A tryptophan, with the broadest ring system of any amino acid, sat in a loop near the C-terminus of the target, a DNA-binding protein. Nearby helices offered a mixture of aliphatic and acidic side chains. The binder designed against this protein was a nanobody of 120 residues.

Target sequence: MAGGGRVPAEASAEHQDFGAAVLEVVDSIPAGHVVTYGDVAALLGSRAARAVGTVLARSGGRHPWWRVVRAGGHPPRGHERDARPHYDAENTPLAAAPTECGYRVDYAMARWNANS

Starting nanobody: QVQLVESGGGLVQAGGSLRLSCAASGFTGSILIMNWFRRAPGKEREFVAAIFLRGGTKFYTDSVQGRFTISRDHAKNTVSLQMNSLRPEDTAVYYCAAISSGSPPFPDYWGQGTRVTVSA

The predicted pose of the binder on its target:
């Protein structure tokens, strides 16, 4: 049945609003720039950085997930190799890191700035 | 020069309504997101509402959902916050913030705010 008949209730709006809002923030990050999971959550008035990660993990790679990094500029855990071509293509500033993948995003230079 | 100008605050009795407005100008690139934050006496600034201008998605903090409505006036490049069923705990200075494709992504630009006082 095309179009489905389910009408979103007020309870489902709470969950849908956060996930949709996370993806809208992520889609807005300029190429060559990054934010942290905590930054995305804070923009939406939330402390739930893990929930941001869950939304991105469930999005099927359809959004610029590599532009959301861990503290210190570290790429998403387990995706350091997959992220690298995106950073190269976008000229994202990188720095050497004492990690298995050998690099991180140079967060000070790449950060989509926030007023502290 | 980036400018955000809030207006519409005032004194209102509990249960009443106010409409705040924010005019944004001077941004480079497209404005992507507009937000309302508030700061109550003795408290930290907290998120109230956001509107994502491309798709029209709206997001609210739990305590105001169902009572406050954020909206955009395309003709005037302004964003409004309609506040209904006001409660004393909504008393705060309300700040507008904006994020554009050509500016820093988090609010580096804040207006002076507009004061809302809700009396019992």

All structures and outcomes described here were predicted by computation and, though plausible, have not been checked by experiment. Residues were numbered sequentially along each chain, without an antibody numbering scheme. Each variant was made from the best design so far, the incumbent, and compared with it. The starting nanobody could not be placed reliably on the target, so its residues had no assignable contacts.

## Variant 1: N35L, F52H, P105L

The first variant altered all three binding loops, with N35L in CDR1, F52H in CDR2 and P105L in CDR3. Together these substitutions were expected to reduce affinity. No reliable binding mode emerged, leaving no contacts to explain the result.

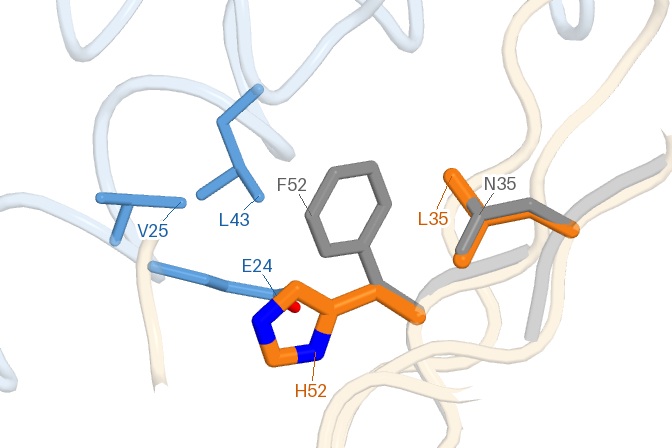
Binder substitutions F52H and N35L are shown near target E24, V25 and L43, with old side chains gray, new ones orange and target residues blue. Each close-up shows one of several predicted models, with close polar atoms joined by dashes; the description keeps to bonds found in a majority of the models.

## Variant 2: F52Y, P107G, D108Y

F52Y added a hydroxyl to the CDR2 ring, while P107G and D108Y removed a backbone constraint and a negative charge from CDR3. Affinity was again expected to fall. The placement remained uncertain, and so did the cause.

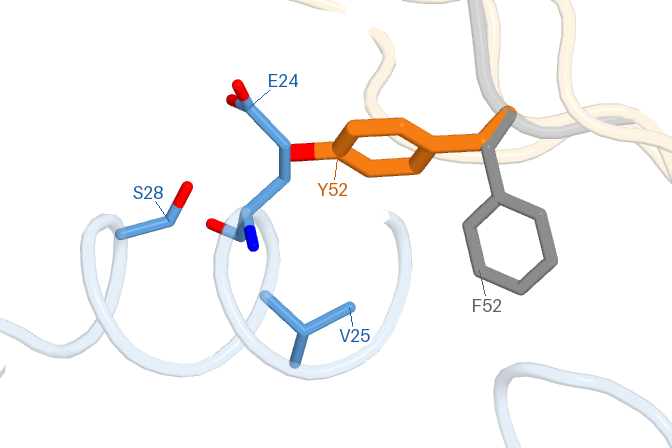
The binder's F52Y is shown beside target E24, V25 and S28.

## Variant 3: L32F, P104S

L32F exchanged an aliphatic CDR1 side chain for an aromatic one, and P104S put a small polar residue in place of a CDR3 proline. The pair was predicted to reduce affinity. Without a settled complex, neither substitution could be interpreted structurally.

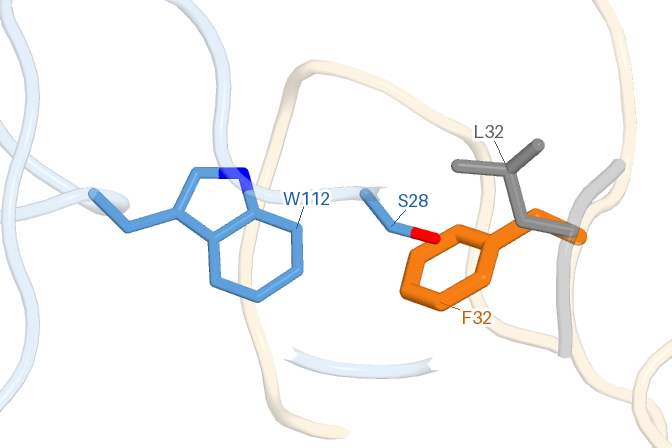
Binder substitution L32F appears with target S28 and W112.

## Variant 4: F52V, P104D

In CDR2, F52V replaced the ring with a short, branched side chain, and in CDR3, P104D introduced an acid. Lower affinity was expected than for the starting design. This variant also lacked a dependable position on the target.

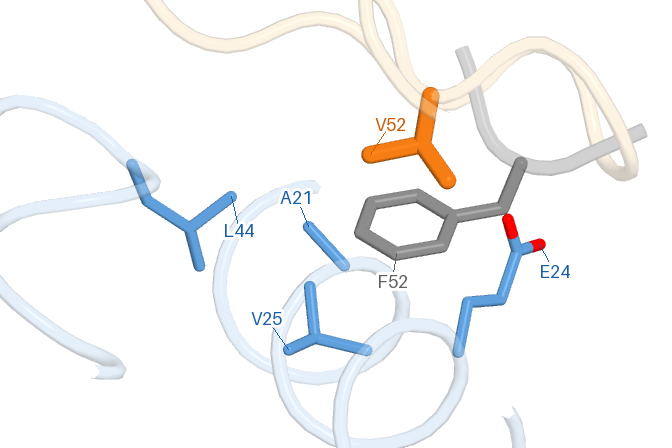
The binder's F52V is drawn with target A21, E24, V25 and L44.

## Variant 5: L32K, F52E, S101K

Each loop received a charge, through L32K in CDR1, F52E in CDR2 and S101K in CDR3. The combination was expected to reduce affinity, and the starting design remained the incumbent. Charged groups are costly to bury, but no trustworthy contacts were available to test that explanation.

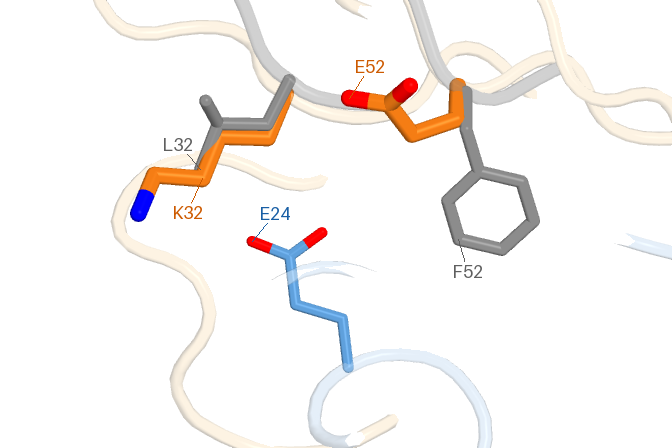
Binder substitutions F52E and L32K are shown with target E24.

## Variant 6: F52L, S103P

F52L kept the CDR2 position hydrophobic while removing its ring, and S103P restricted the CDR3 backbone. Neither old residue had a known partner. These substitutions were expected to enhance affinity, and the variant became the incumbent.

A defined complex now appeared, with binder L52 resting against A21, E24 and V25 on one face of a target helix. Leucine may have suited this surface because it reaches farther than valine and adjusts its shape more readily than a ring. Binder P103 made no lasting contact, but it could have helped by stiffening CDR3, so the credit could not be divided.

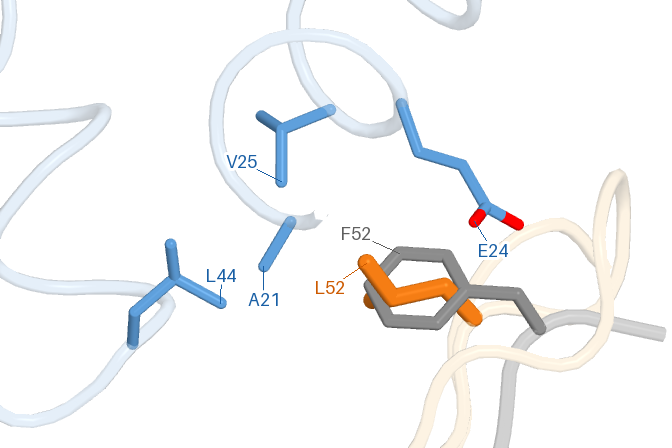
The binder's F52L is shown among target A21, E24, V25 and L44.

## Variant 7: L53G, S101A

L53G removed a CDR2 side chain that only grazed target E24, and S101A trimmed a CDR3 serine that brushed target P30. The predicted result was a large reduction in affinity.

The defined binding mode disappeared, a loss that such light contacts did not explain. Glycine may have loosened CDR2 immediately beside binder L52.

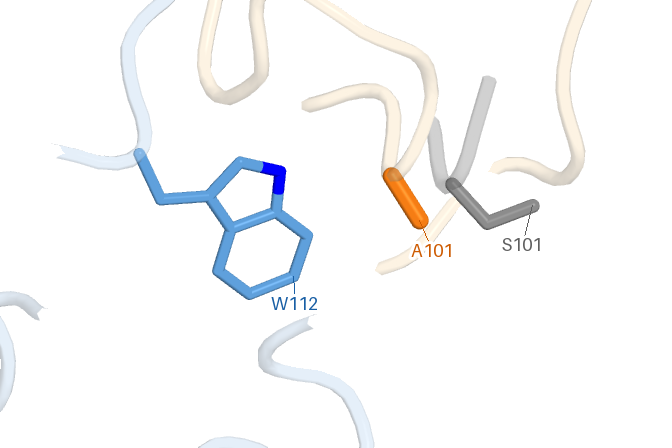
Binder substitution S101A is drawn with target W112.

## Variant 8: R54E, K58H

R54E and K58H both lay in CDR2. Binder R54 had lain against target E24 and D27, with a hydrogen bond from its backbone to E24, while binder K58 had just reached target Q16. The substitutions were expected to reduce affinity sharply.

No reliable complex remained. Placing glutamate beside two target acids plausibly caused repulsion, although the charge reversal was not tested alone.

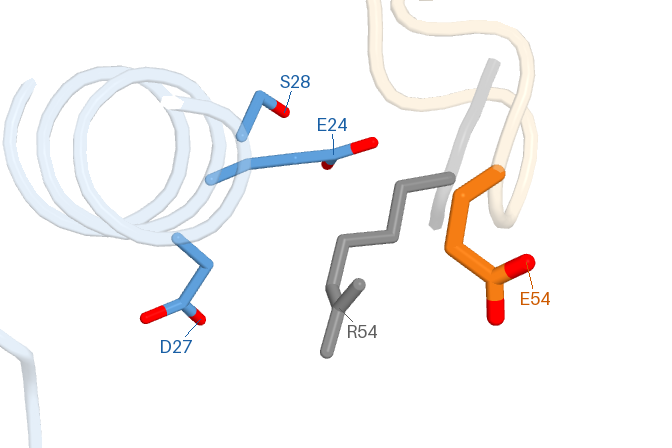
The binder's R54E appears beside target E24, D27 and S28.

## Variant 9: L52H, P105Y

L52H changed the CDR2 leucine that covered target A21, E24 and V25, and P105Y changed a CDR3 proline that leaned on target N113. Affinity was expected to drop steeply.

The nanobody could no longer be placed with confidence. Polar histidine was probably a poor match for the target's alanine and valine, and the bulky tyrosine may also have been hard to accommodate.

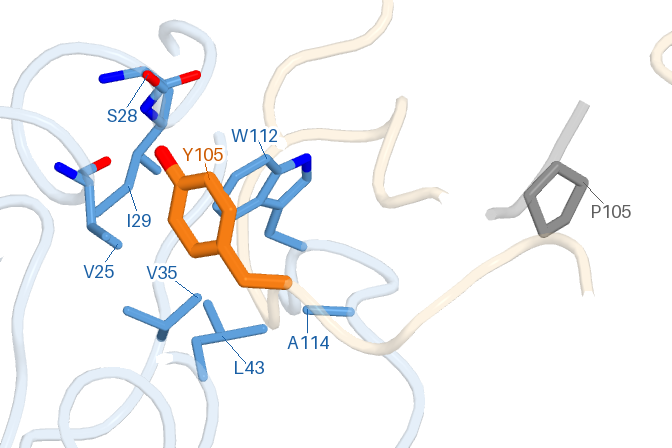
Binder substitution P105Y is shown with target residues including V35, L43 and W112.

## Variant 10: L52K, G55K, F106A

L52K and G55K brought two lysines into CDR2, where L52 had met the target helix and the G55 backbone had hydrogen-bonded to target E24. In CDR3, F106A removed a ring that contacted target N113. This set was predicted to reduce affinity greatly.

The binding mode became uncertain. Any attraction between the lysines and the acidic helix apparently failed to repay the loss of two hydrophobic side chains and a glycine.

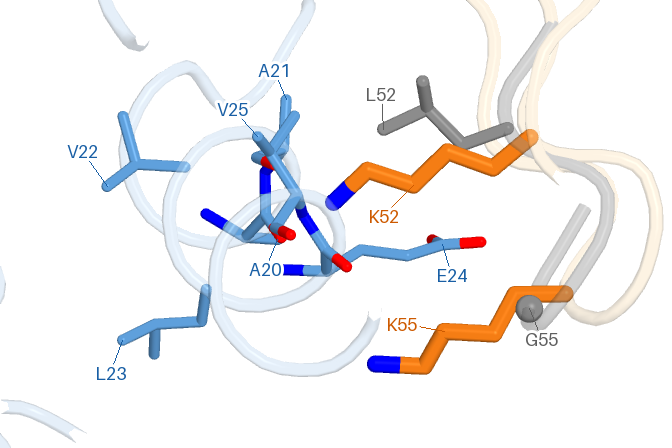
The binder's L52K and G55K are drawn along target residues A20 to V25.

## Variant 11: L32F, R54G, G55S

L32F enlarged the CDR1 residue lying against target S28. R54G and G55S altered two CDR2 residues whose backbones bonded to target E24, the arginine also contacting target D27. A large loss of affinity was expected.

No new contacts could be assigned reliably. Changing both CDR2 residues may have reshaped the turn that presented their backbones to the glutamate.

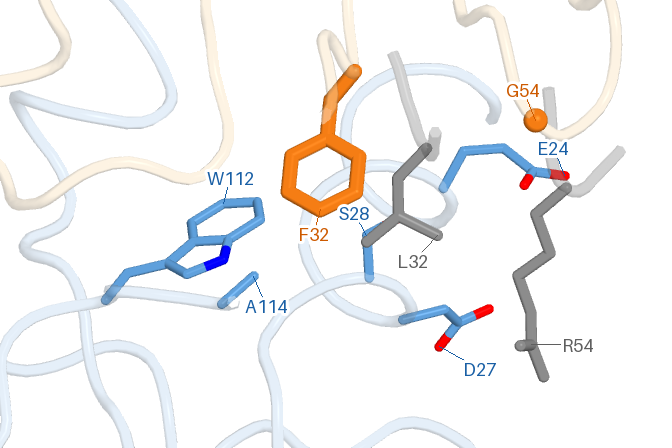
Binder substitutions L32F and R54G appear with target E24, D27, S28, W112 and A114.

## Variant 12: G55R, T57L, S101L

G55R and T57L replaced two CDR2 hydrogen-bond partners of target E24, of which the threonine also touched target A21. S101L enlarged the CDR3 serine near target P30. The variant was expected to reduce affinity.

Its placement was unreliable. Leucine lacks threonine's hydroxyl, so one likely cost was a lost hydrogen bond to the target carboxylate.

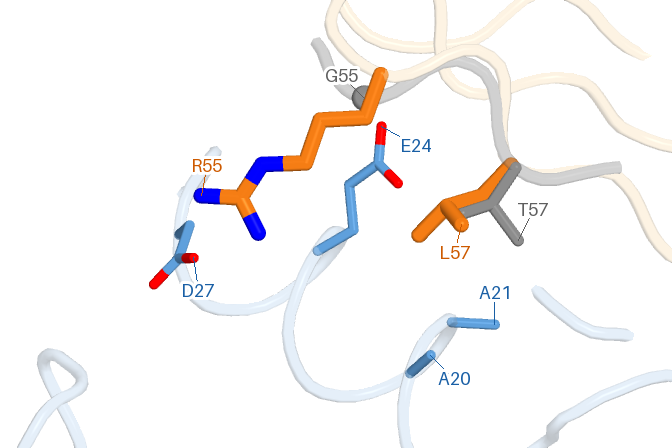
The binder's T57L and G55R are shown with target A20, A21, E24 and D27.

## Variant 13: R54N, S101M

R54N shortened the CDR2 residue lying along target E24 and D27, and S101M lengthened the CDR3 residue that skimmed target P30. Predicted affinity fell, leaving variant 6 as the incumbent.

In a shifted complex, binder N54 kept the backbone bond to target E24 and hydrogen-bonded to target S28, while binder M101 met target W112 and A114. Binder T57 gained contact with target A20, but binder F47 and F59 lost their contacts with target L44 and Q16, respectively. These losses, with that of the arginine's charge, may have outweighed the gains.

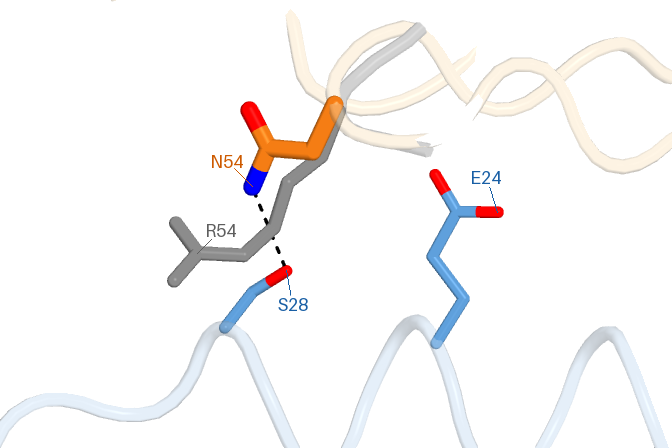
Binder substitution R54N is drawn beside target E24 and S28.

## Variant 14: L32F, P105G

L32F in CDR1 was now paired with P105G in CDR3. The old leucine had contacted target S28, and the proline target N113. The pair was expected to enhance affinity, and both substitutions passed into the new incumbent.

Binder F32 spanned target V25, S28 and W112, whereas G105 only brushed target A42 and L43. As the nanobody shifted, its R54 met target S28, its T57 met target A20 and its Q65 hydrogen-bonded to target D17, although its F59 left target Q16. The larger ring plausibly bridged the helix and the tryptophan. Because L32F had also appeared in two rejected variants, any benefit seemed to depend on the surrounding loops.

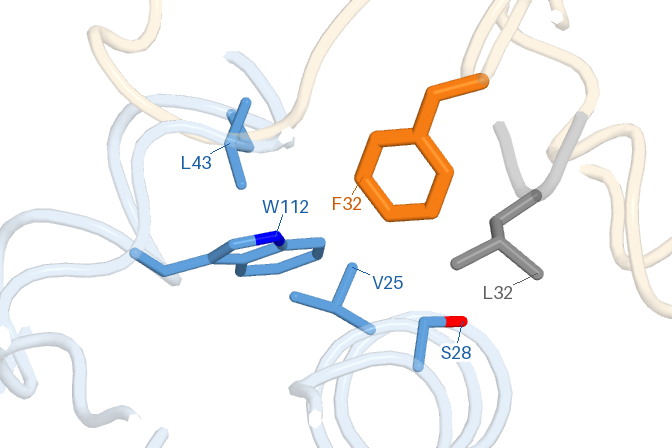
The binder's L32F is shown among target V25, S28, L43 and W112.

## Variant 15: L53P, G55R, G102S

L53P and G55R changed CDR2, where L53 had lightly touched target E24 and the G55 backbone had bonded to it. G102S changed a CDR3 glycine in slight contact with target W112 and A114. The three were expected to reduce affinity and were not kept.

Binder R55 retained the backbone bond and formed a salt bridge with target D27, P53 grazed target E24 and S28, and binder S102 hydrogen-bonded to target R111. The nanobody moved and gained other contacts, including a bond from its N35 to the backbone of target L43. However, its F32, T57 and F59 parted from target V25, A20 and D17, respectively. The new polar interactions, which must compete with water, probably did not compensate for that packing.

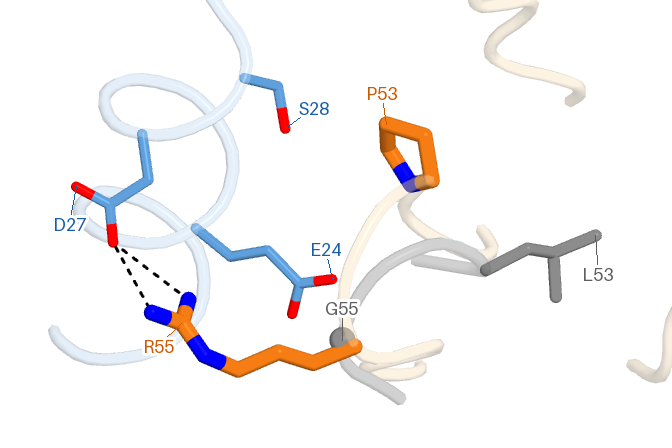
Binder substitutions G55R and L53P appear with target E24, D27 and S28.

## Variant 16: K58I, S101L, F106W

K58I replaced a CDR2 lysine that scarcely reached target D17. In CDR3, S101L replaced a serine that touched target A114 and bonded to its backbone, and F106W enlarged a ring with no persistent target contact in the incumbent. Affinity was expected to rise, and all three substitutions were kept.

Binder W106 lay against target V35, D39, L43, W112 and N113, and binder L101 also met target W112. Binder I58 contacted target E14 and formed backbone-to-backbone hydrogen bonds with target H15, Q16 and D17. In the shifted complex, binder F59 gained target A21, binder P103 left target V35 and W112, and binder Q65 lost its bond to target D17. The indole may have filled the space between helix and loop, while isoleucine may have favored an extended backbone suited to pairing. Their separate contributions were not resolved.

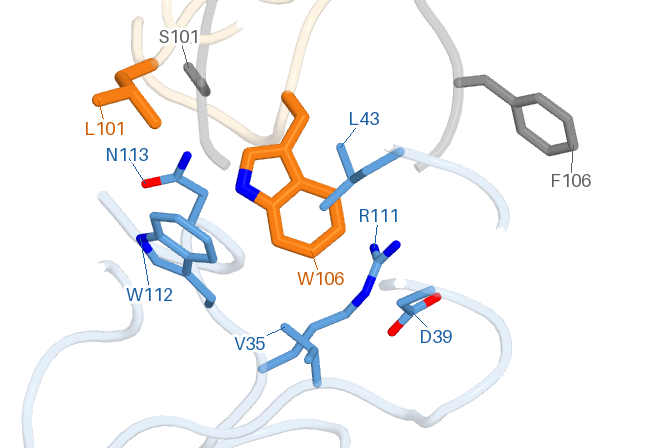
The binder's F106W and S101L are drawn with target V35, D39, L43, R111, W112 and N113.

## The resulting design

Variant 16 was the best design overall, carrying L32F, F52L, K58I, S101L, S103P, P105G and F106W. It was expected to have much greater affinity than the starting nanobody, although its interface was predicted with only moderate confidence.

Final nanobody: QVQLVESGGGLVQAGGSLRLSCAASGFTGSIFIMNWFRRAPGKEREFVAAILLRGGTIFYTDSVQGRFTISRDHAKNTVSLQMNSLRPEDTAVYYCAAISLGPPGWPDYWGQGTRVTVSA

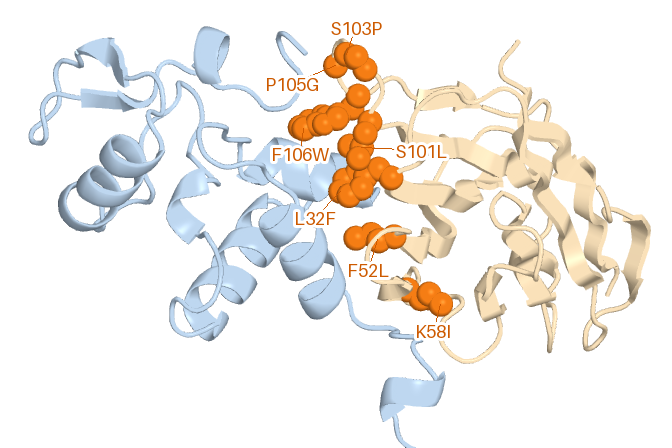
The whole final complex is shown with the target pale blue, the binder pale orange and side chains that differ from the start as orange spheres.

The predictions favored large hydrophobic side chains around target W112, supplied by binder F32, L101 and W106, with the backbone of binder G105 bonding to target N113. Binder I33, I99 and W106 covered target L43, while binder L52 and F59 covered target A21 and L44. Of the residues tried at binder position 52, only leucine appeared in a confidently placed complex.

The favored polar contacts relied heavily on backbone. Target E24 took hydrogen bonds from the binder's G55 backbone and from T57, binder R54 bonded to the backbone of target S28, and binder I58 paired with the target loop from H15 to D17.

The predictions disfavored variants that put polar or charged residues at binder position 52, or that replaced binder L53, R54, G55 or T57, even when a salt bridge was gained. Since every substitution came with others, these preferences remained inferences. Together they pointed to preserving the CDR2 turn against the target helix and extending hydrophobic packing around the target's tryptophan.